Researcher: The target is a DUF1573 domain-containing protein from Chitinophagaceae.

Target sequence: MKRIFFIAVSLFMLNNLKAQTSPAKDINSVFQFSNSEYNFGKIPFGKPVKYDLSIKNIGMDSASLDNVQVGCGCTTPEYEKGKRFGPGQTIKLTLGFNGNTMGAFSKFATLYLSGGYSKVVTFKGETFTTPPPTPASTSTSTQKVKQF

Starting minibinder: SELELKVRAIREITKELVKELEKMIKKTKSDIKDDLIDLKKEAQFFLKNPSYSDKDSFKVAKVIIDFLEDLAKKDPKNAKILKKFIDKLKKAVQ

The predicted pose of the binder on its target:
């Protein structure tokens, strides 16, 4: 009976703490991202590409990027794992894609930041094996073929 | 909450999608098989982490929708089933 009353009091106190901490869990109050989506557009099949994402600490505490998880070996994250950056400072994450998906691709990565924050970032594009197709082209694959 | 219910629906639809992809992969002998495997891996990557925020869960659902739309164009044999998942996921993210 005493344990039941202590549990009920603890749940009440935890509920009040949850209400106070909800704004602190908003990642946009502590980190600013240069983007969360990126479109490579049309790229040659098999051509590695990469793009940069900047993360600014807009909070009051020292922070770090502790992990970046990806769904396949086709995506390569490059960053200084666990490097501390203070309020107002910026770090860079580079996401590389190997280009070995034929046609359209859509991928995501999960960033794990200090303070228990996480962020999904996405990228997409389309690979091709010949010069980008133009519906109004007057020649087939190359105009030199007609010359021969 | 309504957002929590939507995220739960997204995760359940994605679990069902993985099961259907496993069936499609077993039946497929063409080069589309690699695309089906890639979609399954992307879906499983999402499901392995239970702690995504509501906003991030919606972002992943949109990635899966984009992948499904591209795959439905390439795979007429499975397009009806793939479009069913597209419609379910689009409704869940609204």
């Amino acid at each position: 009976m005493k344990r039941i009353f202590f549990i009920a009091v603890s749940l009440f106190m935890l509920n009040n703490l949850k209400a106070q901490t909800s704004p602190a869990k908003d990642i946009n109050s502590v980190f600013q991202f240069s983007n969360s989506e990126y479109n490579f557009g049309k790229i040659p099949f098999g051509k590695p590409v990469k793009y940069d994402l900047s993360i600014k600490n807009i909070g009051m505490d020292s922070a770090s990027l502790d992990n970046v998880q990806v769904g396949c070996g086709c995506t390569t994250p490059e960053y200084e794992k666990g490097k501390r950056f203070g309020p107002g400072q910026t770090i860079k994450l580079t996401l590389g894609f190997n280009g070995n998906t034929m046609g359209a691709f859509s991928k995501f990565a999960t960033l794990y930041l200090s303070g228990g924050y996480s962020k999904v970032v996405t990228f997409k594009g389309e690979t091709f094996t010949t010069p980008p197709p133009t519906p109004a082209s007057t020649s087939t694959s190359t105009q030199k073929v007609k010359q021969f | 909450s309504e957002l929590e219910l939507k995220v739960r629906a997204i995760r359940e639809i994605t679990k069902e999608l993985v099961k259907e992809l496993e069936k499609m992969i077993k039946k497929t002998k063409s080069d589309i098989k690699d695309d089906l495997i890639d979609l399954k891996k992307e879906a499983q990557f999402f499901l392995k982490n239970p702690s995504y925020s509501d906003k991030d869960s919606f972002k992943v659902a949109k990635v899966i929708i984009d992948f499904l739309e591209d795959l439905a164009k390439k795979d007429p044999k499975n397009a009806k089933i793939l479009k069913k998942f597209i419609d379910k996921l689009k409704k869940a993210v609204q």

Modeller: All structures and binding outcomes here are computer predictions, not measurements.

Researcher: The first round changes the binder's Phe45 to Trp, Phe46 to Leu and Asp56 to Glu. How does it fare?

Modeller: It scores far below the starting design, which remains our template, the best design so far. Phe45, on the binder's second helix, rests against target Gln69, Val70, Gly71 and Phe108; bulkier Trp keeps only Gln69 and Phe108. Leu46 gives up a faint touch on target Phe108, while Glu56, on the third helix, adds hydrogen bonds to target Ser118 and the Lys119 backbone. Poorer packing may outweigh those bonds, but no replacement is isolated.

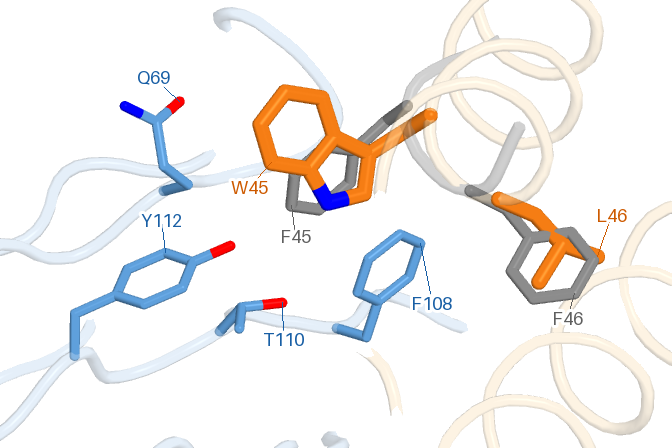
Phe45 to Trp and Phe46 to Leu near target Gln69 and Phe108, with the old binder laid onto the new pose, old side chains gray, new ones orange and target residues blue. Dashes in these pictures mark polar contacts in a single prediction; the text goes by what most predictions agree on, which may be fewer bonds.

Researcher: What about Asp56 to Leu with Lys59 to Val?

Modeller: The pair is expected to hurt badly, and the binder can no longer be placed reliably. In the template, both third-helix residues hydrogen-bond to the backbone of target Val120, and Lys59 also bonds to target Ser36. Hydrocarbon side chains cannot make such bonds, which may explain the loss.

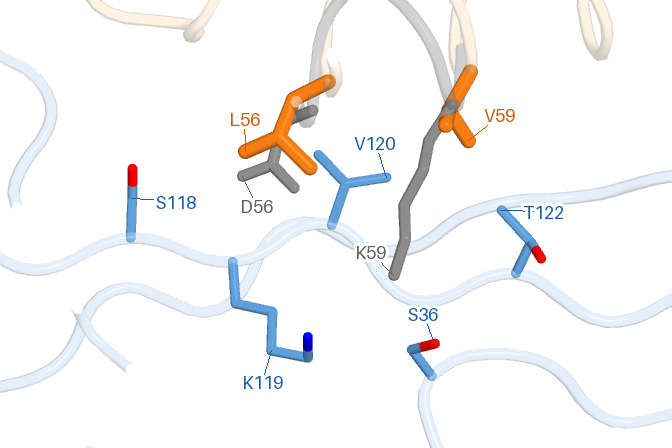
Asp56 to Leu and Lys59 to Val near target Ser36, Lys119 and Val120.

Researcher: And Phe45 to Leu, Asn49 to Tyr and Lys59 to Phe?

Modeller: That scores far below the template. Leu45 keeps the same partners. In the binder's loop, Tyr49 loses the hydrogen bond to target Tyr112 and only grazes it, while Phe59 loses the bonds to target Ser36 and Val120. I suspect the rings displace useful polar contacts without settling against the surface.

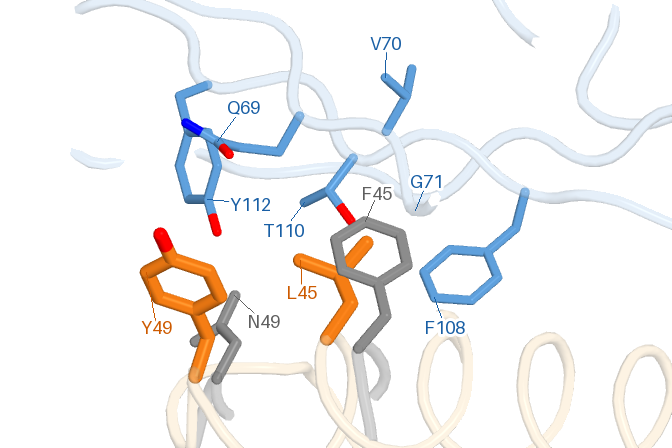
Phe45 to Leu and Asn49 to Tyr near target Gln69, Phe108 and Tyr112.

Researcher: Suppose we take Phe45 to Val, Asn49 to His and Tyr52 to Phe.

Modeller: Together they are expected to hurt. Short Val45 misses target Val70 and Gly71. His49 leans on target Tyr112 and hydrogen-bonds to Ser118 instead. Phe52, also in the loop, still contacts target Thr110 and Val120 but lacks the hydroxyl that bonds to Thr110. Any of these could contribute.

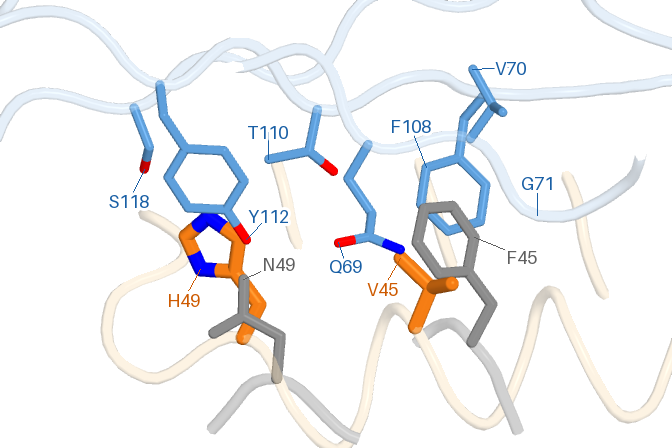
Phe45 to Val and Asn49 to His near target Val70, Gly71, Tyr112 and Ser118.

Researcher: How do Lys41 to Leu, Glu42 to Asp and Val60 to Ile do?

Modeller: They score above the template, and this design replaces it. On the second helix, Glu42 simply lies against target Lys107 and Phe108, whereas shorter Asp forms a salt bridge with Lys107. Leu41 brushes target Gly71 and Cys72, where Lys has no lasting contact. On the third helix, Ile60 brings a little more hydrocarbon to the same target Phe108 and Val120. The salt bridge is an attractive explanation, though the credit may be shared.

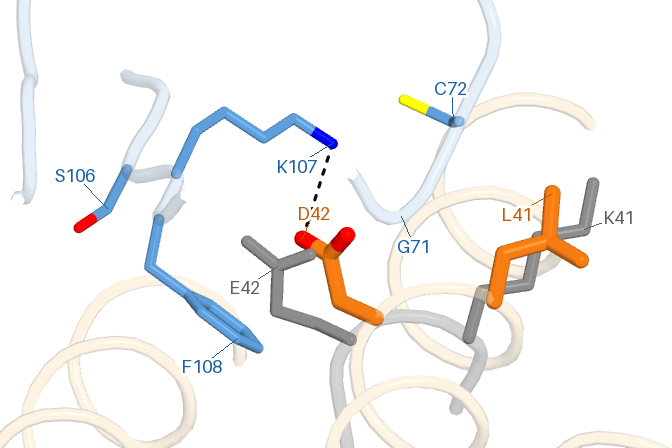
Glu42 to Asp and Lys41 to Leu near target Gly71, Cys72, Lys107 and Phe108.

Researcher: What does Asp70 to Asn do by itself?

Modeller: It is expected to help, so it joins the template. This third-helix residue still sits against target Ala104 and now hydrogen-bonds to its backbone. An amide can donate a hydrogen bond where a carboxylate cannot, which plausibly suits that exposed strand.

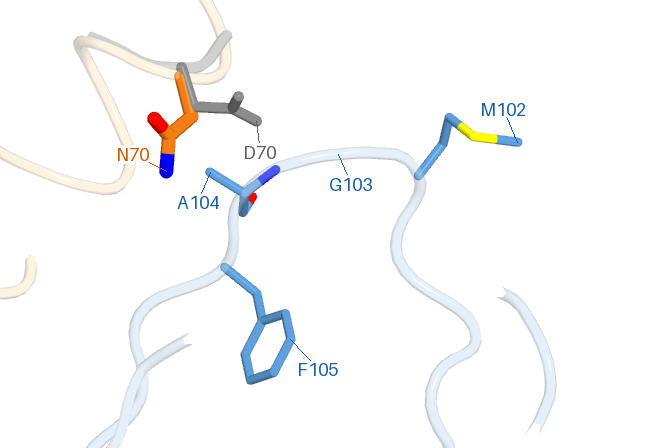
Asp70 to Asn near target Met102, Gly103 and Ala104.

Researcher: Then Phe45 to Leu with Asn70 to Trp?

Modeller: This falls far below the template in score. Leu45 loses target Gly71. Trp70 reaches target Thr101 and bonds to the Met102 backbone, but drops the Ala104 bond, and the binder's Lys74 loses its own bond to Met102. The large ring may fit this stretch poorly, though the pair leaves that unproven.

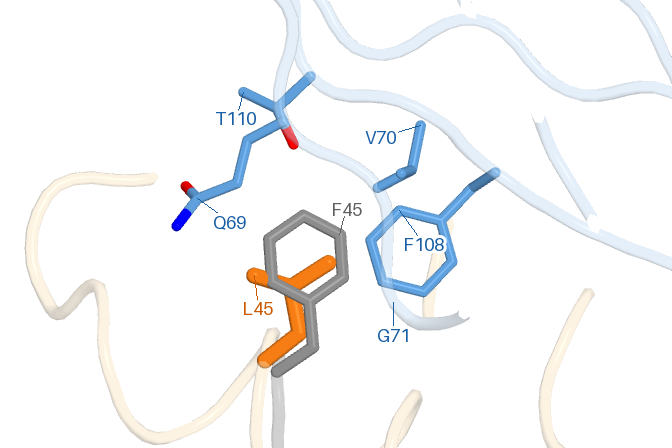
Phe45 to Leu near target Gln69, Val70, Gly71 and Phe108.

Researcher: How about Lys74 to Arg?

Modeller: It scores about level with the template, so Lys stays. From the third helix, Arg keeps the backbone bond to target Met102 and adds packing there. Elsewhere, contacts appear with target Cys72 and Ser106, while binder Lys59 loses its bond to target Ser36. The two long, positive side chains seem interchangeable here.

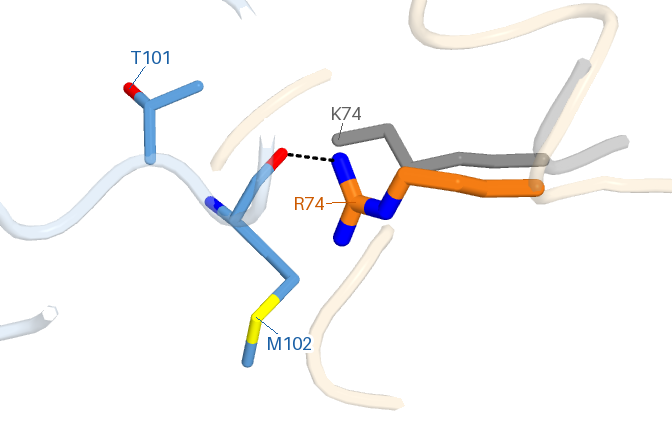
Lys74 to Arg near target Thr101 and Met102.

Researcher: What happens with Phe67 to Asn and Lys74 to Ile?

Modeller: The pair scores above the template and is carried forward. Phe67, on the third helix, only skims target Ser106 and Lys107; Asn settles against Ser106 and hydrogen-bonds to its backbone. Ile74 gives up the bond to target Met102, so that bond appears dispensable. On the second helix, Asp35 gains contact with target Thr101, and Asp38 and Leu41 with target Cys72, while binder Lys59 loses target Ser36. Another amide meeting the strand's backbone may be the benefit, but Asn67 is not tested alone.

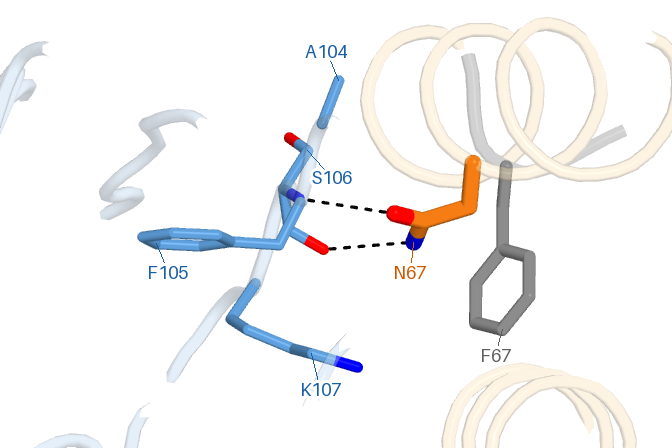
Phe67 to Asn near target Ser106 and Lys107.

Researcher: What if the replacement is Phe45 to Gln?

Modeller: Little change is expected, and the template keeps Phe. Gln hydrogen-bonds to target Gln69 and still covers Val70, Gly71 and Phe108, though not Thr110, which Phe reaches in this template. Binder Asp42 gains a bond to the target's Cys72 backbone. Polar contacts may be making up for the missing ring.

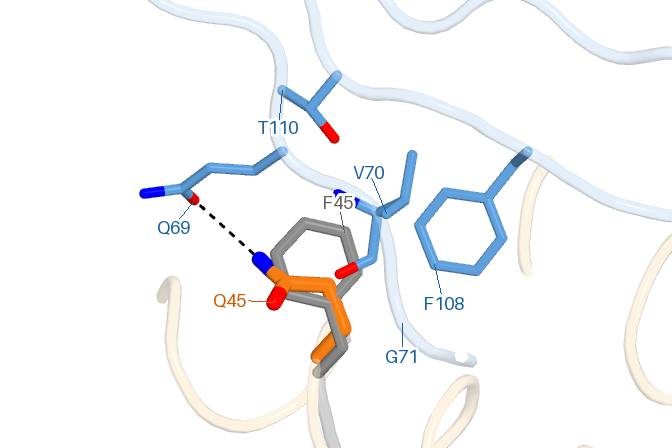
Phe45 to Gln near target Gln69, Val70, Gly71 and Phe108.

Researcher: And Phe45 to Trp, Asp66 to Gln and Asn70 to Met?

Modeller: The combination is expected to hurt. Trp45 misses target Val70 and Thr110, and binder Asn49 loses its bond to target Tyr112. Met70 stays against target Gly103 and Ala104 but cannot make the backbone bonds that Asn now makes to Met102 and Ala104. Gln66, on the third helix, adds a hydrogen bond to target Ser106, apparently too little to compensate.

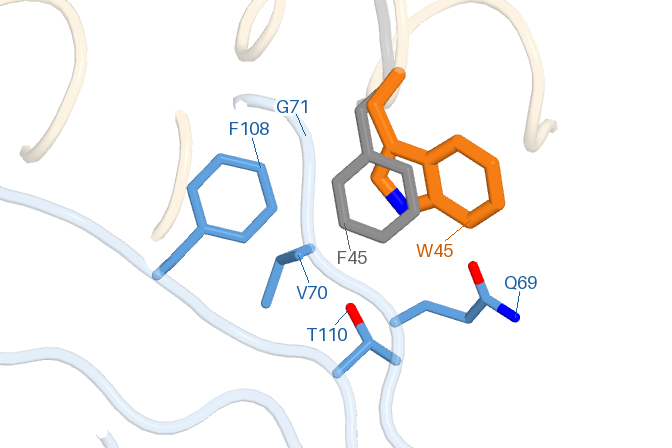
Phe45 to Trp near target Gln69, Val70, Phe108 and Thr110.

Researcher: Where does Val63 to Met land?

Modeller: It scores below the template. Both residues lie on the third helix against target Ser106, Lys107, Phe108 and Thr122, so their partners don't explain the drop. Binder Asp66 does lose contact with target Ser106, hinting that longer, more flexible Met disturbs a close fit.

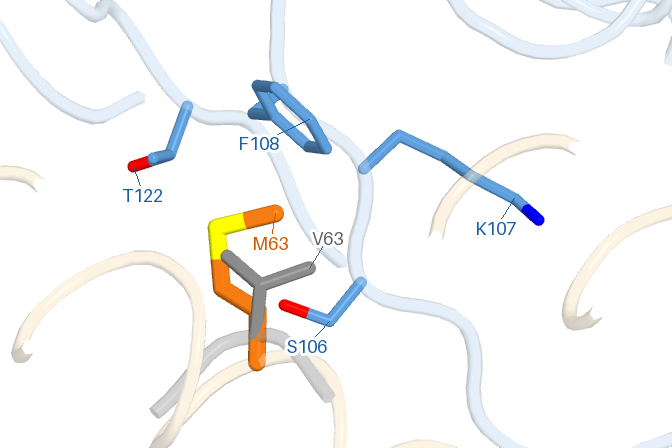
Val63 to Met near target Ser106, Lys107, Phe108 and Thr122.

Researcher: What about Ile60 to Arg with Asn70 to Val?

Modeller: A large loss is expected, with no dependable binding position predicted. Arg would put a charge where Ile meets the hydrophobic target Phe108 and Val120, and Val cannot reproduce Asn70's hydrogen bonds. Either or both could be responsible.

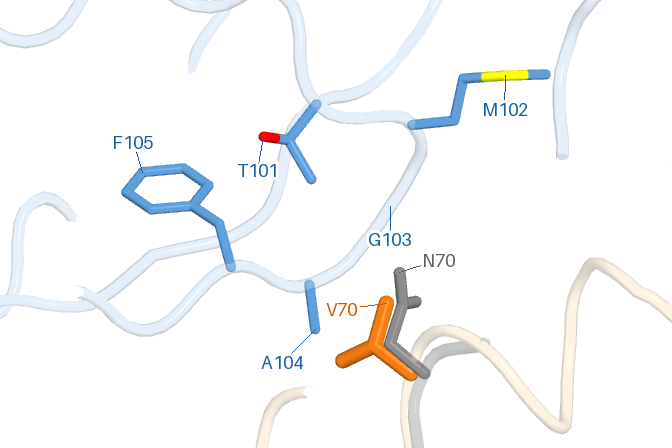
Asn70 to Val near target Met102, Gly103 and Ala104, with the variant laid onto the earlier design's pose.

Researcher: How do Val63 to Gln and Asn70 to Gln compare?

Modeller: They score far below the template. Gln70 retains Asn's partners and backbone bonds. Gln63 bonds to the backbone of target Lys107 but no longer lies against Phe108, and binder Asp66 again loses target Ser106. That points toward position 63 needing a compact hydrophobic side chain, without clearing Gln70.

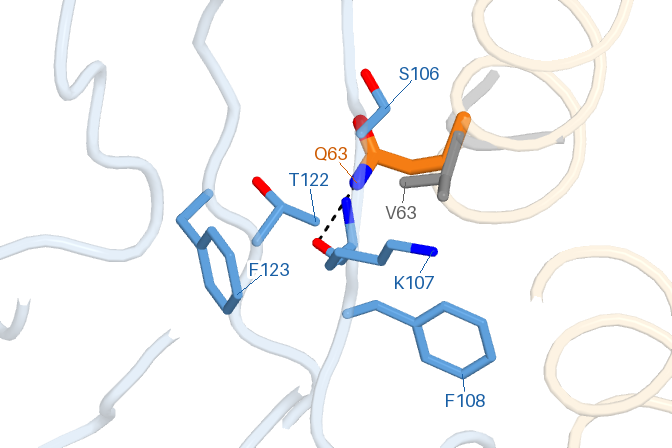
Val63 to Gln near target Ser106, Lys107, Phe108 and Thr122.

Researcher: And Phe45 to Leu alone?

Modeller: Its score is roughly unchanged, so the template stands. Leu covers target Gln69, Val70, Gly71 and Phe108, missing only Thr110. An aromatic ring seems unnecessary here. This also suggests that the earlier losses involving Leu45 owe more to the accompanying replacements, although those rounds use different templates.

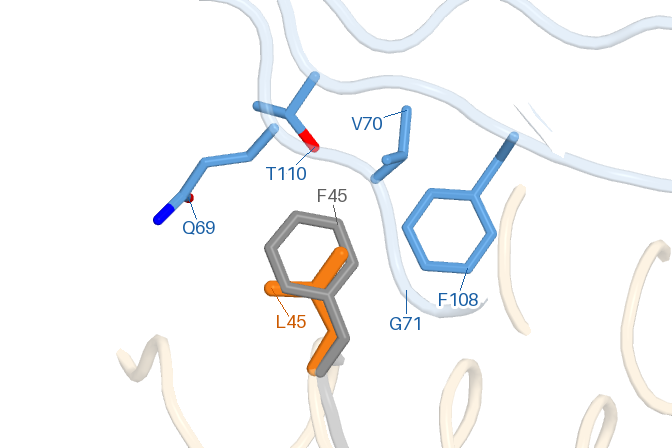
Phe45 to Leu near target Gln69, Gly71, Phe108 and Thr110.

Researcher: What comes of Ile32 to Leu, Asp35 to Asn and Phe46 to Leu?

Modeller: These second-helix replacements are expected to hurt. Leu32 makes fuller contact with target Met102, and Asn35 bonds to its backbone. However, Leu46 loses the light touch on target Phe108, and binder Phe45 slips off target Val70 and Thr110. Phe46 may support its neighbour's packing, but it never changes alone.

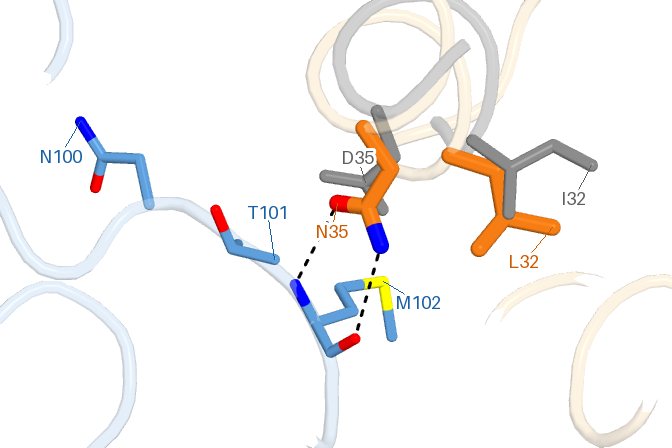
Asp35 to Asn and Ile32 to Leu near target Thr101 and Met102.

Researcher: What does Asp42 to Lys do?

Modeller: It scores far below the template. The salt bridge gives way to a positive charge beside the target's positive Lys107, which probably repels it. Binder Asp38 picks up a salt bridge with Lys107, but the second helix loses contacts with target Val70, Cys72 and Thr101.

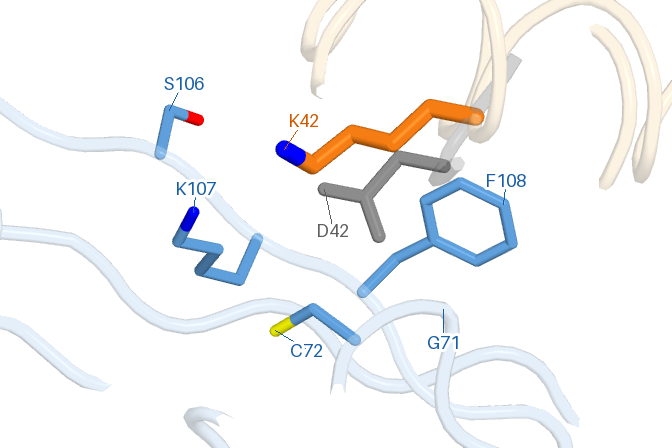
Asp42 to Lys near target Lys107 and Phe108.

Researcher: And Asp42 to Asn?

Modeller: That is expected to hurt greatly. Asn rests against target Gly71 and Phe108 but makes no salt bridge with Lys107, and binder Phe45 loses target Val70. Since Asn is nearly Asp's size, the missing negative charge is the likely cause.

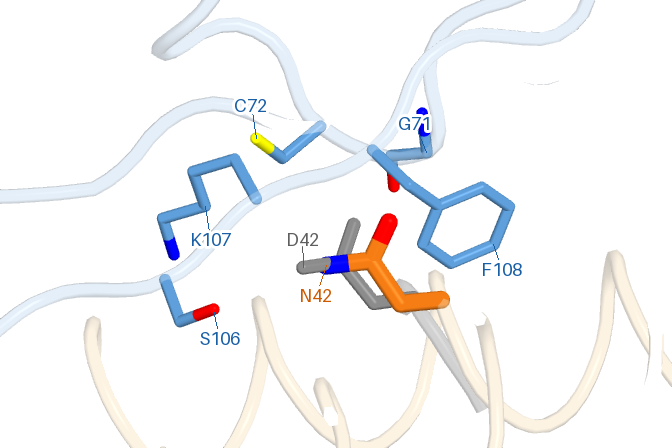
Asp42 to Asn near target Gly71, Lys107 and Phe108.

Researcher: Which design is best overall?

Modeller: The template from round nine, which scores far above the start and has a confidently predicted interface. It carries Lys41 to Leu, Glu42 to Asp, Val60 to Ile, Phe67 to Asn, Asp70 to Asn and Lys74 to Ile.

Final sequence: SELELKVRAIREITKELVKELEKMIKKTKSDIKDDLIDLKLDAQFFLKNPSYSDKDSFKIAKVIIDNLENLAKIDPKNAKILKKFIDKLKKAVQ

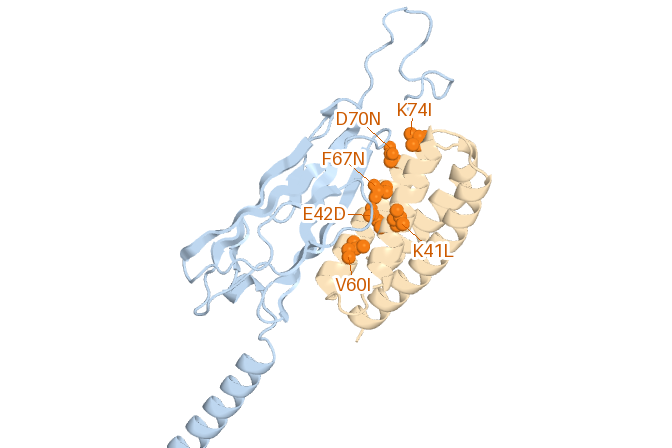
The final complex, with the target pale blue, the binder pale orange and side chains that differ from the start as orange spheres.

Researcher: So what does this target want from a binder?

Modeller: The predictions favor hydrophobic packing around target Phe108, flanked by well-placed polar groups. The clearest preferences are Asp42, whose charge meets target Lys107; compact Val63 against the target's strands; and Asn70, bonding to the backbone of target Met102 and Ala104. Ile60 against target Phe108 and Val120, and Asn67 at the target's Ser106 backbone, are also favored, though only as parts of combinations. Position 45 accepts Phe, Leu or Gln, all of which cover the target from Gln69 to Gly71 along with Phe108. Binder Asn49 and Tyr52 seem worth keeping for their bonds to target Tyr112 and Thr110.

The predictions argue against a neutral or positive residue at 42 and a longer one at 63. Less certainly, they disfavor Trp at 45, Leu at 46, a charge at 60 and hydrophobic replacements at 56, 59 or 70. An added hydrogen bond is not enough on its own: several designs gain one, lose packing near target Phe108 and score lower.